# Minibinder variants against human TRAV29/DV5

The target is human T cell receptor alpha variable 29/delta variable 5 (TRAV29/DV5).

Target sequence: QQKNDDQQVKQNSPSLSVQEGRISILNCDYTNSMFDYFLWYKKYPAEGPTFLISISSIKDKNEDGRFTVFLNKSAKHLSLHIVPSQPGDSAVYFCAAS

Starting minibinder, 93 residues: MSERIRIRVELEDEDGNVEVYEFEIDEDALARIQKLDDFLRAIEEHGRGRRVELPEDEALLEAIALALLILRRFGDRTVAFQWNGRLVSIERL

In silico complex, binder last:
């Protein structure tokens, strides 16, 4: 039915290259309104993914150390803020929805 | 003791073409997987001398391995993410 435009999860900039001391923001959009749990991971080449932070759909915000996730359910938009950015934050990031 | 679980992975490319892979893996074997090479070894070890219905393309195998690692954290939920231009979804059957 909803073929070519049915993207359940989409990121527009999965790679992050940082300058130390700045704020880094990664964005993720989803289409299924039934998703109620979201996660952010980072991955270095040849290594397994590292879990960073998650958020349940009953919350708008979750903060853990330098990482904050924001969830806007009406826009079906999820973001990860890294404050402050560090050199080790340069990696591939991806969001997952469940 | 250790259960075998049945897994279904869907990979949809930008053109809407869908590839579906279904396979079984031991829960203990899944717990030992941390990266693609571990996954490949786990398949060989548990499927020794048997046919495994998985792709031979390493990029697809990497997507499946990542999906397994994420599913492991969620248990019985369906999980979706985008990887290398593909929409990946995985579920325990």
């Amino acid at each position: 039915q909803q073929k070519n435009d049915d993207q359940q999860v989409k990121q527009n900039s999965p790679s992050l290259s940082v300058q130390e001391g700045r704020i880094s923001i990664l964005n993720c959009d989803y289409t299924n309104s039934m998703f109620d749990y979201f996660l952010w991971y980072k991955k270095y080449p040849a290594e397994g993914p590292t879990f960073l932070i998650s958020i349940s759909s009953i919350k708008d915000k979750n903060e853990d150390g330098r990482f904050t996730v924001f969830l806007n359910k009406s826009a079906k938009h999820l973001s990860l803020h890294i404050v402050p950015s560090q050199p080790g934050d340069s990696a591939v990031y991806f969001c997952a929805a469940s | 003791m250790s259960e075998r679980i049945r897994i279904r992975v869907e990979l949809e490319d930008e053109d809407g073409n869908v590839e579906v892979y279904e396979f079984e893996i031991d829960e203990d074997a899944l717990a030992r997987i941390q990266k693609l090479d571990d996954f490949l070894r786990a398949i060989e070890e548990h499927g020794r001398g048997r046919r495994v219905e998985l792709p031979e393309d390493e990029a697809l195998l990497e997507a499946i391995a990542l999906a397994l690692l994420i599913l492991r954290r969620f248990g019985d939920r369906t999980v979706a993410f985008q990887w290398n231009g593909r929409l990946v979804s995985i579920e325990r059957l």

The site spans target strands bearing Tyr37, Leu39, Tyr41, Lys43 and Val92 to Ser98, along with nearby loops. The binder lays helix 3 across this surface and pairs strand 3 with the backbone of target Ala97. All structures and outcomes here are computed, with no assay behind them. Each candidate is made from, and compared with, the best design so far, called the parent.

## Glu62→Tyr + Phe74→Met + Phe81→Met

Modelling against the target places this candidate far below the parent. In the parent, Glu62 forms a salt bridge with target Lys43, Phe74 rests on target Tyr37, Leu39 and Ser98, and Phe81 meets target Phe94 and Ala96. The mutant has no reliable bound structure. Removing a charge pair and two rings plausibly costs too much, though their shares are unknown.

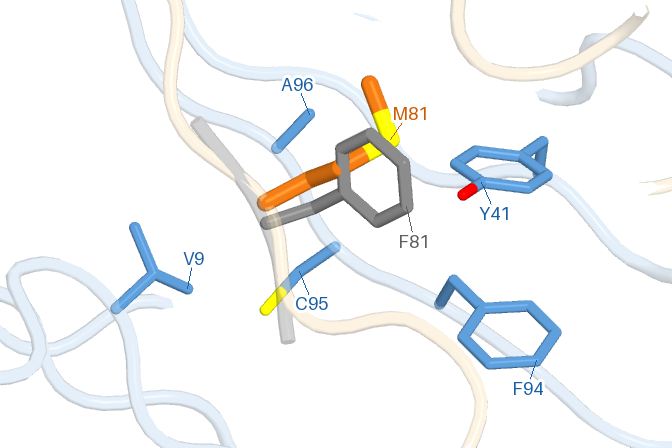
Binder Phe81→Met near target Phe94 and Ala96, with the old side chain gray, the new one orange and target residues blue. Only one of the repeated predictions is pictured each time, with dashes for its possible hydrogen bonds; some don't hold up in repeat predictions, and the text doesn't count them.

## Arg73→Glu + Ala80→Ser

These mutations leave the binder's predicted hold about as it was. Binder position 73 gives up target Phe51 and only grazes target Tyr41. Binder Ser80 keeps the hydrogen bond to target Ala97, which joins the two backbones and needs no side-chain atoms. Neither mutation is kept.

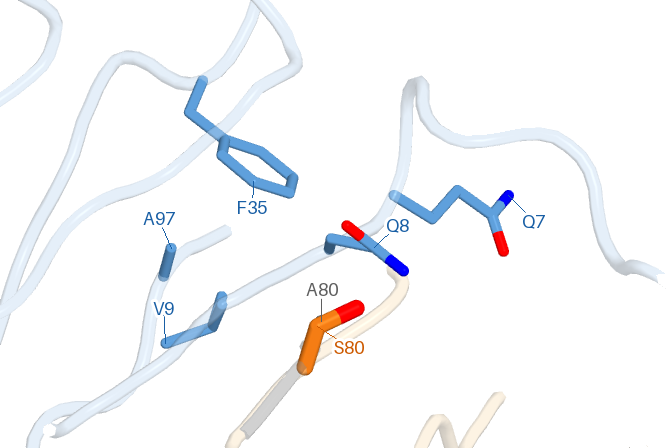
Binder Ala80→Ser beside target Val9, Phe35 and Ala97.

## Ile70→Ser + Ala80→Tyr

With this pair in place, predicted binding is slightly weaker than the parent's. Binder Ser70 hydrogen-bonds to target Tyr41, where isoleucine lay against both that ring and target Phe94. Binder Tyr80 reaches target Gln7, Val9 and Phe35, but the binder shifts and loses its salt bridge to target Lys43. The lost packing and the shift may outweigh the gains.

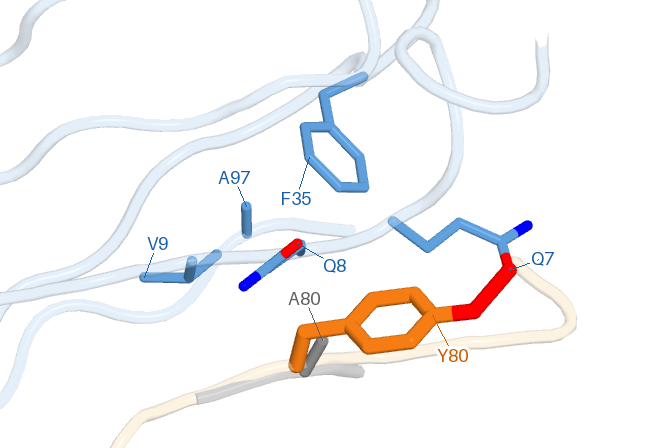
Binder Ala80→Tyr with target Gln7, Val9 and Phe35.

## Arg73→Val + Trp83→Ile

Introduced together, these mutations severely compromise the computed affinity, and the binder cannot be placed with confidence. The parent's Arg73 leans on target Phe51, and its Trp83 covers target Lys43, Val92 and Phe94. Since position 73 has already tolerated glutamate, losing the broad indole ring is the likelier cause.

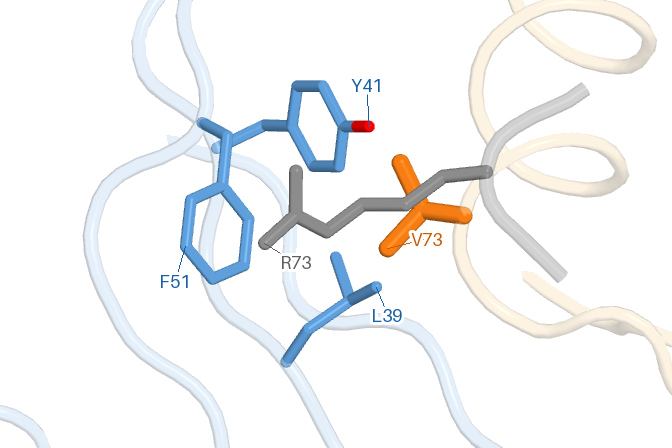
Binder Arg73→Val near target Leu39, Tyr41 and Phe51.

## Leu66→Tyr + Leu69→Ile + Asp76→Arg

The prediction puts this candidate above the parent. Binder Tyr66 retains target Lys43 and Pro49, adds target Gly48 and Phe94, and hydrogen-bonds to the target backbone at Tyr44 and Glu47. Binder Ile69 stays on target Pro49.

In the binder's loop, Asp76 has no steady partner, whereas Arg76 takes over the salt bridge to target Asp36 from binder Arg77 and also reaches target Tyr37 and Ser98. Both the added hydroxyl and the long, positive side chain could contribute. All three mutations carry forward.

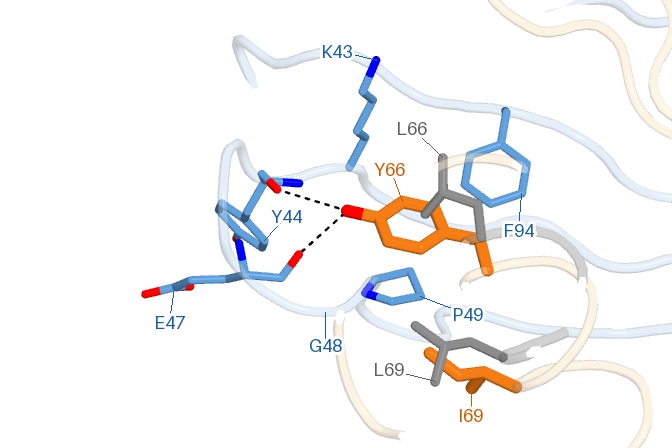
Binder Leu66→Tyr + Leu69→Ile with target Lys43, Tyr44, Glu47 and Pro49.

## Ile70→Met + Arg86→Asn + Leu87→Trp

This set leaves the modelled hold looser than the parent's. Binder Met70 exchanges target Leu39 for Ala96, and binder Asn86 loses a marginal contact with target Gln7. Binder Trp87 lies against target Asp6 and Gln7 instead of Gln7 and Gln8. Binder Tyr66 and Phe74 also lose some packing, suggesting that the new side chains disturb the fit of helix 3.

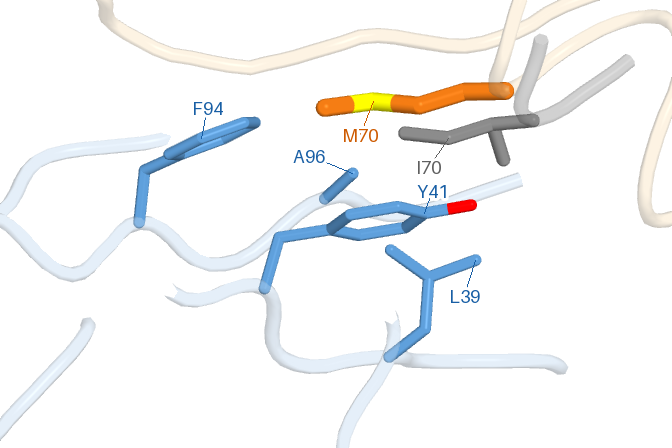
Binder Ile70→Met among target Leu39, Tyr41, Phe94 and Ala96.

## Glu12→Gly + Gly16→Ser + Arg76→Tyr

With these mutations, binding is predicted to be far weaker, and no dependable arrangement emerges. Tyrosine cannot reproduce binder Arg76's salt bridge to target Asp36. The parent's Glu12 sits near the like-charged target Asp6, and its Gly16 has no steady contact. Adding one glycine and removing another in these strands might instead strain the binder's own fold.

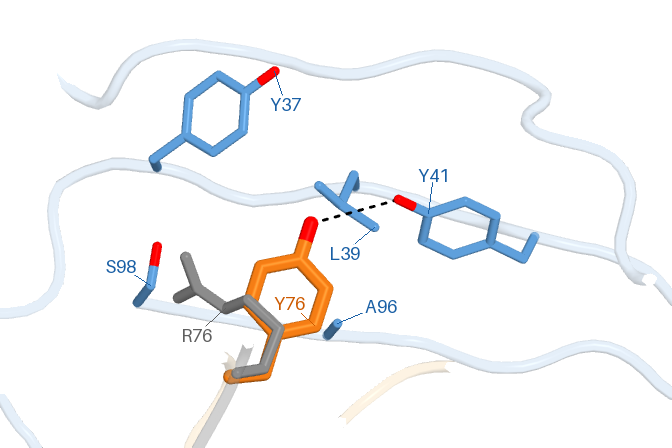
Binder Arg76→Tyr near target Tyr37, Leu39 and Ser98, with the old binder overlaid on the new pose.

## Asp15→Trp + Val79→Arg + Gly85→Tyr

This combination sharply reduces the expected affinity and yields no trustworthy complex. In the parent, Asp15 has no lasting target contact, Val79 skims target Ala96 to Ser98, and Gly85 skims target Gln7. Lost contacts therefore explain little, though three much larger side chains may crowd the fold or the strand pairing.

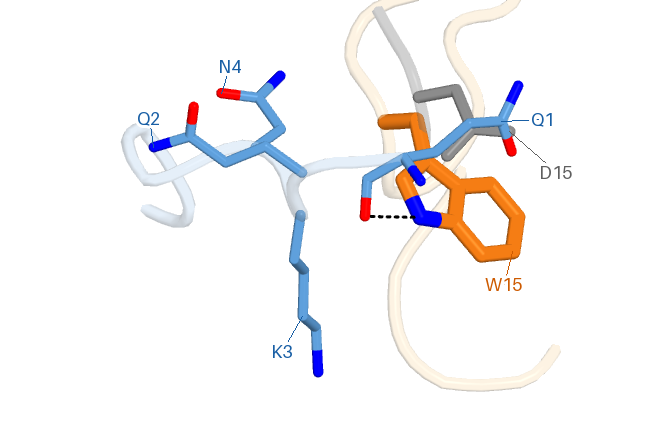
Binder Asp15→Trp near target Gln1 to Asn4, with the old binder superposed on the new pose.

## Arg73→Asp + Arg76→Asn + Val79→Leu

Modelling ranks this candidate far below the parent, without settling on a binding mode. The mutations remove the binder arginines that meet target Phe51 and Asp36, and enlarge binder residue 79 beside the paired strands. Either the shift toward negative charge or the added bulk could be responsible.

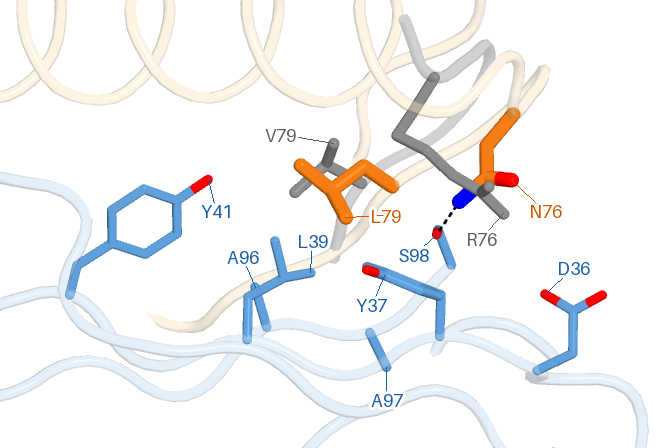
Binder Arg76→Asn + Val79→Leu with target Asp36, Tyr37 and Ala96 to Ser98.

## Ile70→Val + Arg73→Asp

These mutations leave the predicted hold slightly tighter. The smaller binder Val70 releases target Leu39 but stays on target Tyr41 and Phe94. Binder Asp73 trades contact with target Phe51 for a hydrogen bond to target Tyr41, a possible source of the gain. Aspartate at 73 alone is thus unlikely to explain the preceding result. Both mutations join the parent.

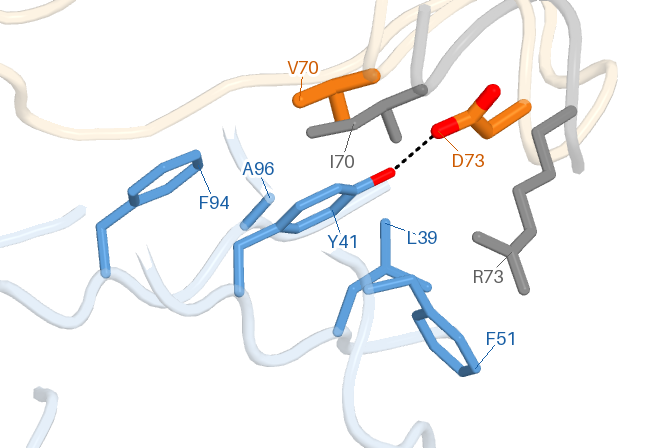
Binder Ile70→Val + Arg73→Asp beside target Tyr41, Phe51 and Phe94.

## Arg76→Asn + Gln82→Asn

With both asparagines in place, computed binding is about the same as the parent's. Binder Asn76 loses target Asp36 and Ser98, while binder Asn82 hydrogen-bonds to target Gln7 and Val9 instead of engaging target Lys10 and Gln11. New hydrogen bonds from the binder's backbone to target Lys3 and Gln7 may offset the missing salt bridge. The parent stays.

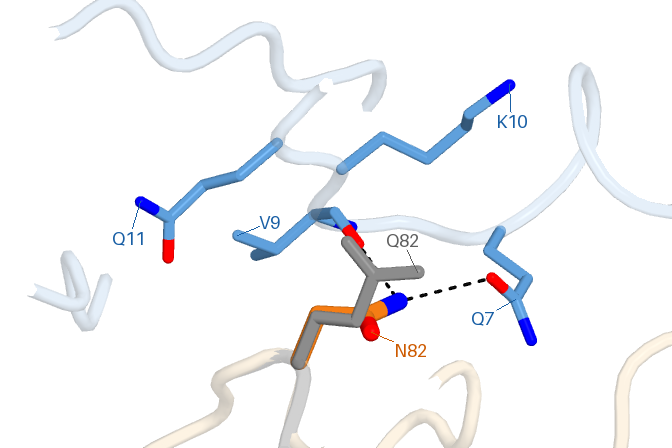
Binder Gln82→Asn with target Gln7, Val9, Lys10 and Gln11.

## Glu14→Ala + Arg76→Tyr + Gly85→Arg

Introduced into the binder, this trio conserves the predicted affinity. Binder Ala14 only brushes target Gln7, and neither Tyr76 nor Arg85 finds a steady partner. Binder Arg77 resumes the salt bridge to target Asp36, which may compensate. Tyr76 is tolerated here, so the earlier large drop probably involves its companion mutations. Nothing carries forward.

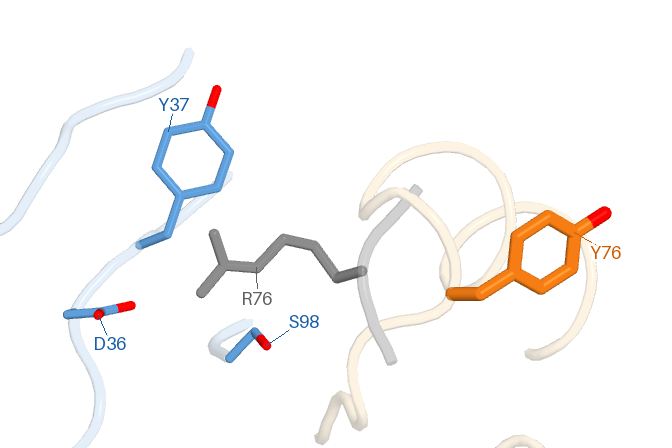
Binder Arg76→Tyr beside target Asp36, Tyr37 and Ser98.

## Asp73→His + Phe74→Leu + Ala80→Thr

The calculation places this candidate above the parent. Binder His73 keeps the hydrogen bond to target Tyr41 and adds packing against it. Binder Leu74 covers target Tyr37 and Leu39 as phenylalanine does. Binder Thr80 preserves the backbone pairing with target Ala97, while its branched side chain reaches target Val9 and Phe35. The extra packing plausibly accounts for the gain, and all three mutations are kept.

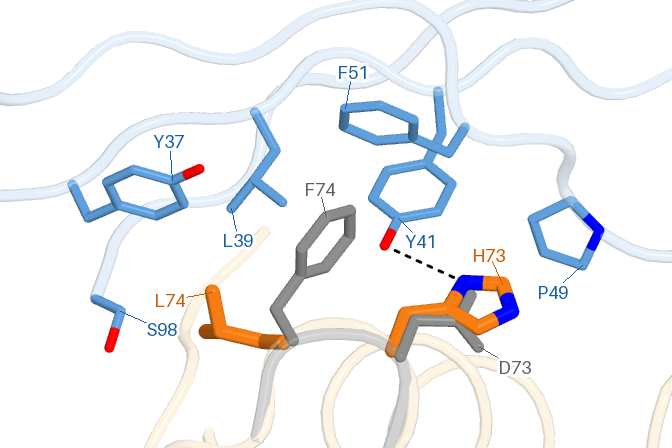
Binder Asp73→His + Phe74→Leu with target Tyr37, Leu39 and Tyr41.

## His73→Asp + Val79→Ala

This pair leaves the modelled hold essentially unchanged and is not adopted. Binder Asp73 both bonds to and lies against target Tyr41, as histidine does, and binder Ala79 remains marginal beside target Ala97. The reversion hints that the previous gain owes more to binder Leu74 or Thr80 than to histidine.

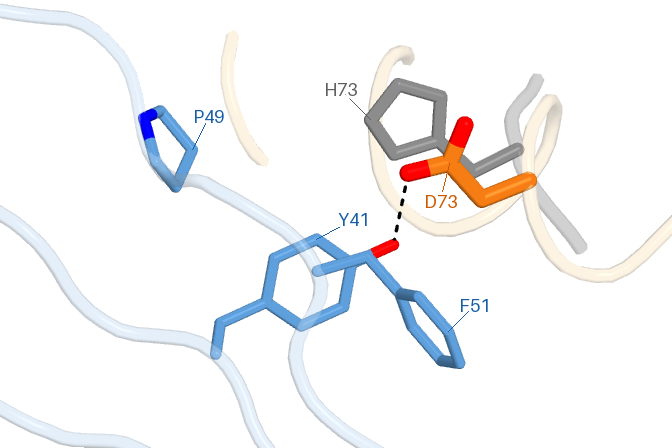
Binder His73→Asp near target Tyr41, Pro49 and Phe51.

## Ile5→Val + Tyr21→Ala + Arg76→Asn

With these mutations in place, predicted binding is weaker than the parent's. Binder Asn76 loses the salt bridge to target Asp36 and the contacts with target Tyr37 and Ser98. Binder positions 5 and 21 have no steady target contact before or after. Because Asn76 is tolerated in an earlier candidate, trimming these strand residues may also matter, perhaps by loosening the fold.

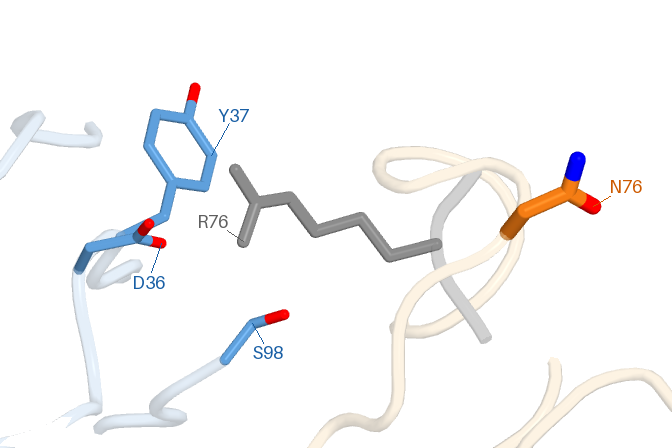
Binder Arg76→Asn beside target Asp36, Tyr37 and Ser98.

## Phe81→Tyr + Gln82→Leu + Leu87→Gln

Together, these mutations compromise the expected affinity. Binder Tyr81 still meets target Phe94 and Ala96. Binder Leu82, lacking a side-chain amide, loses the hydrogen bond to the backbone of target Gln11 and only skims target Lys10. Binder Gln87 bonds to the backbone of target Gln8, but both it and binder Thr80 lose target Val9. These losses may explain the decline.

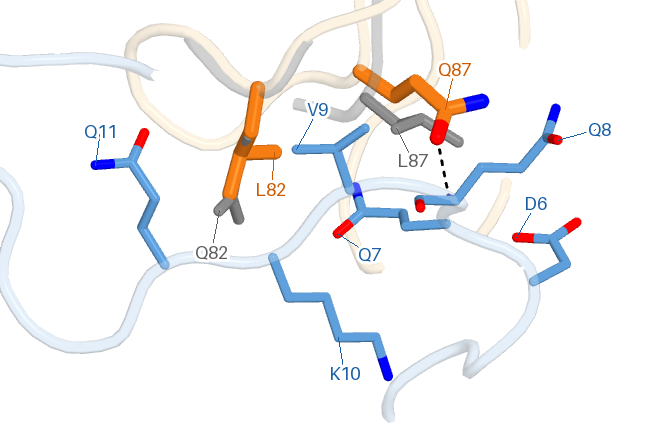
Binder Gln82→Leu + Leu87→Gln along target Asp6 to Gln11.

## Val70→Tyr + His73→Leu + Trp83→Val

Modelling puts this candidate far below the parent, with no credible bound structure. Tyrosine may be too large where binder Val70 meets target Tyr41 and Phe94, and leucine cannot make binder His73's hydrogen bond. Valine also offers much less surface than binder Trp83, echoing the earlier drop with isoleucine there.

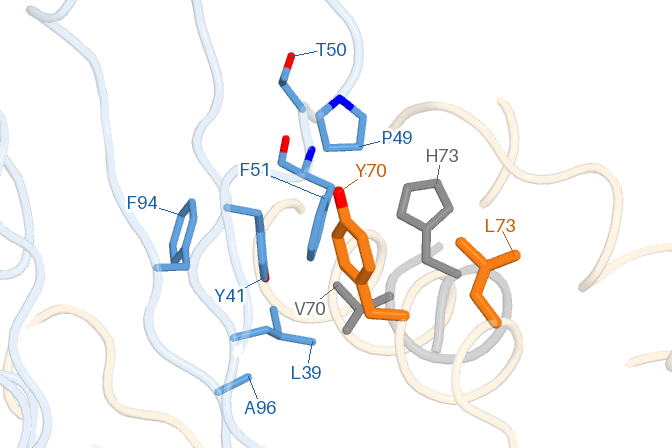
Binder Val70→Tyr + His73→Leu near target Leu39, Tyr41 and Phe94.

## The final design

The best design is the Asp73→His + Phe74→Leu + Ala80→Thr candidate, which inherits Tyr66, Ile69, Val70 and Arg76. It is predicted to bind far better than the start, with a confidently modelled interface.

Final sequence: MSERIRIRVELEDEDGNVEVYEFEIDEDALARIQKLDDFLRAIEEHGRGRRVELPEDEALLEAIAYALIVLRHLGRRTVTFQWNGRLVSIERL

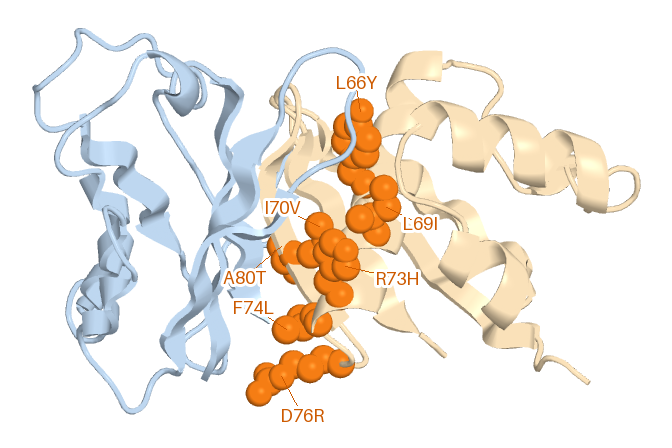
The final complex, with the target pale blue, the binder pale orange and side chains that differ from the start as orange spheres.

## What the target wants from a binder

On binder helix 3, the predictions favor Tyr66 and an aliphatic residue at 69 over target Pro49, a compact hydrophobic residue at 70 against target Tyr41 and Phe94, and leucine or phenylalanine at 74. At binder position 73, histidine or aspartate supplies a hydrogen bond to target Tyr41. An arginine in the following loop suits target Asp36, although its loss is sometimes tolerated.

On the binder's strands, they favor Thr80 paired with target Ala97, Phe81 and Trp83 around target Phe94, an amide side chain at 82, and Leu87 beside target Val9.

Since mutations come in groups, the warnings are inferences. The predictions argue against shrinking binder Trp83, putting bulky residues at binder positions 70 or 79, and assuming that residues without target contacts are free to change.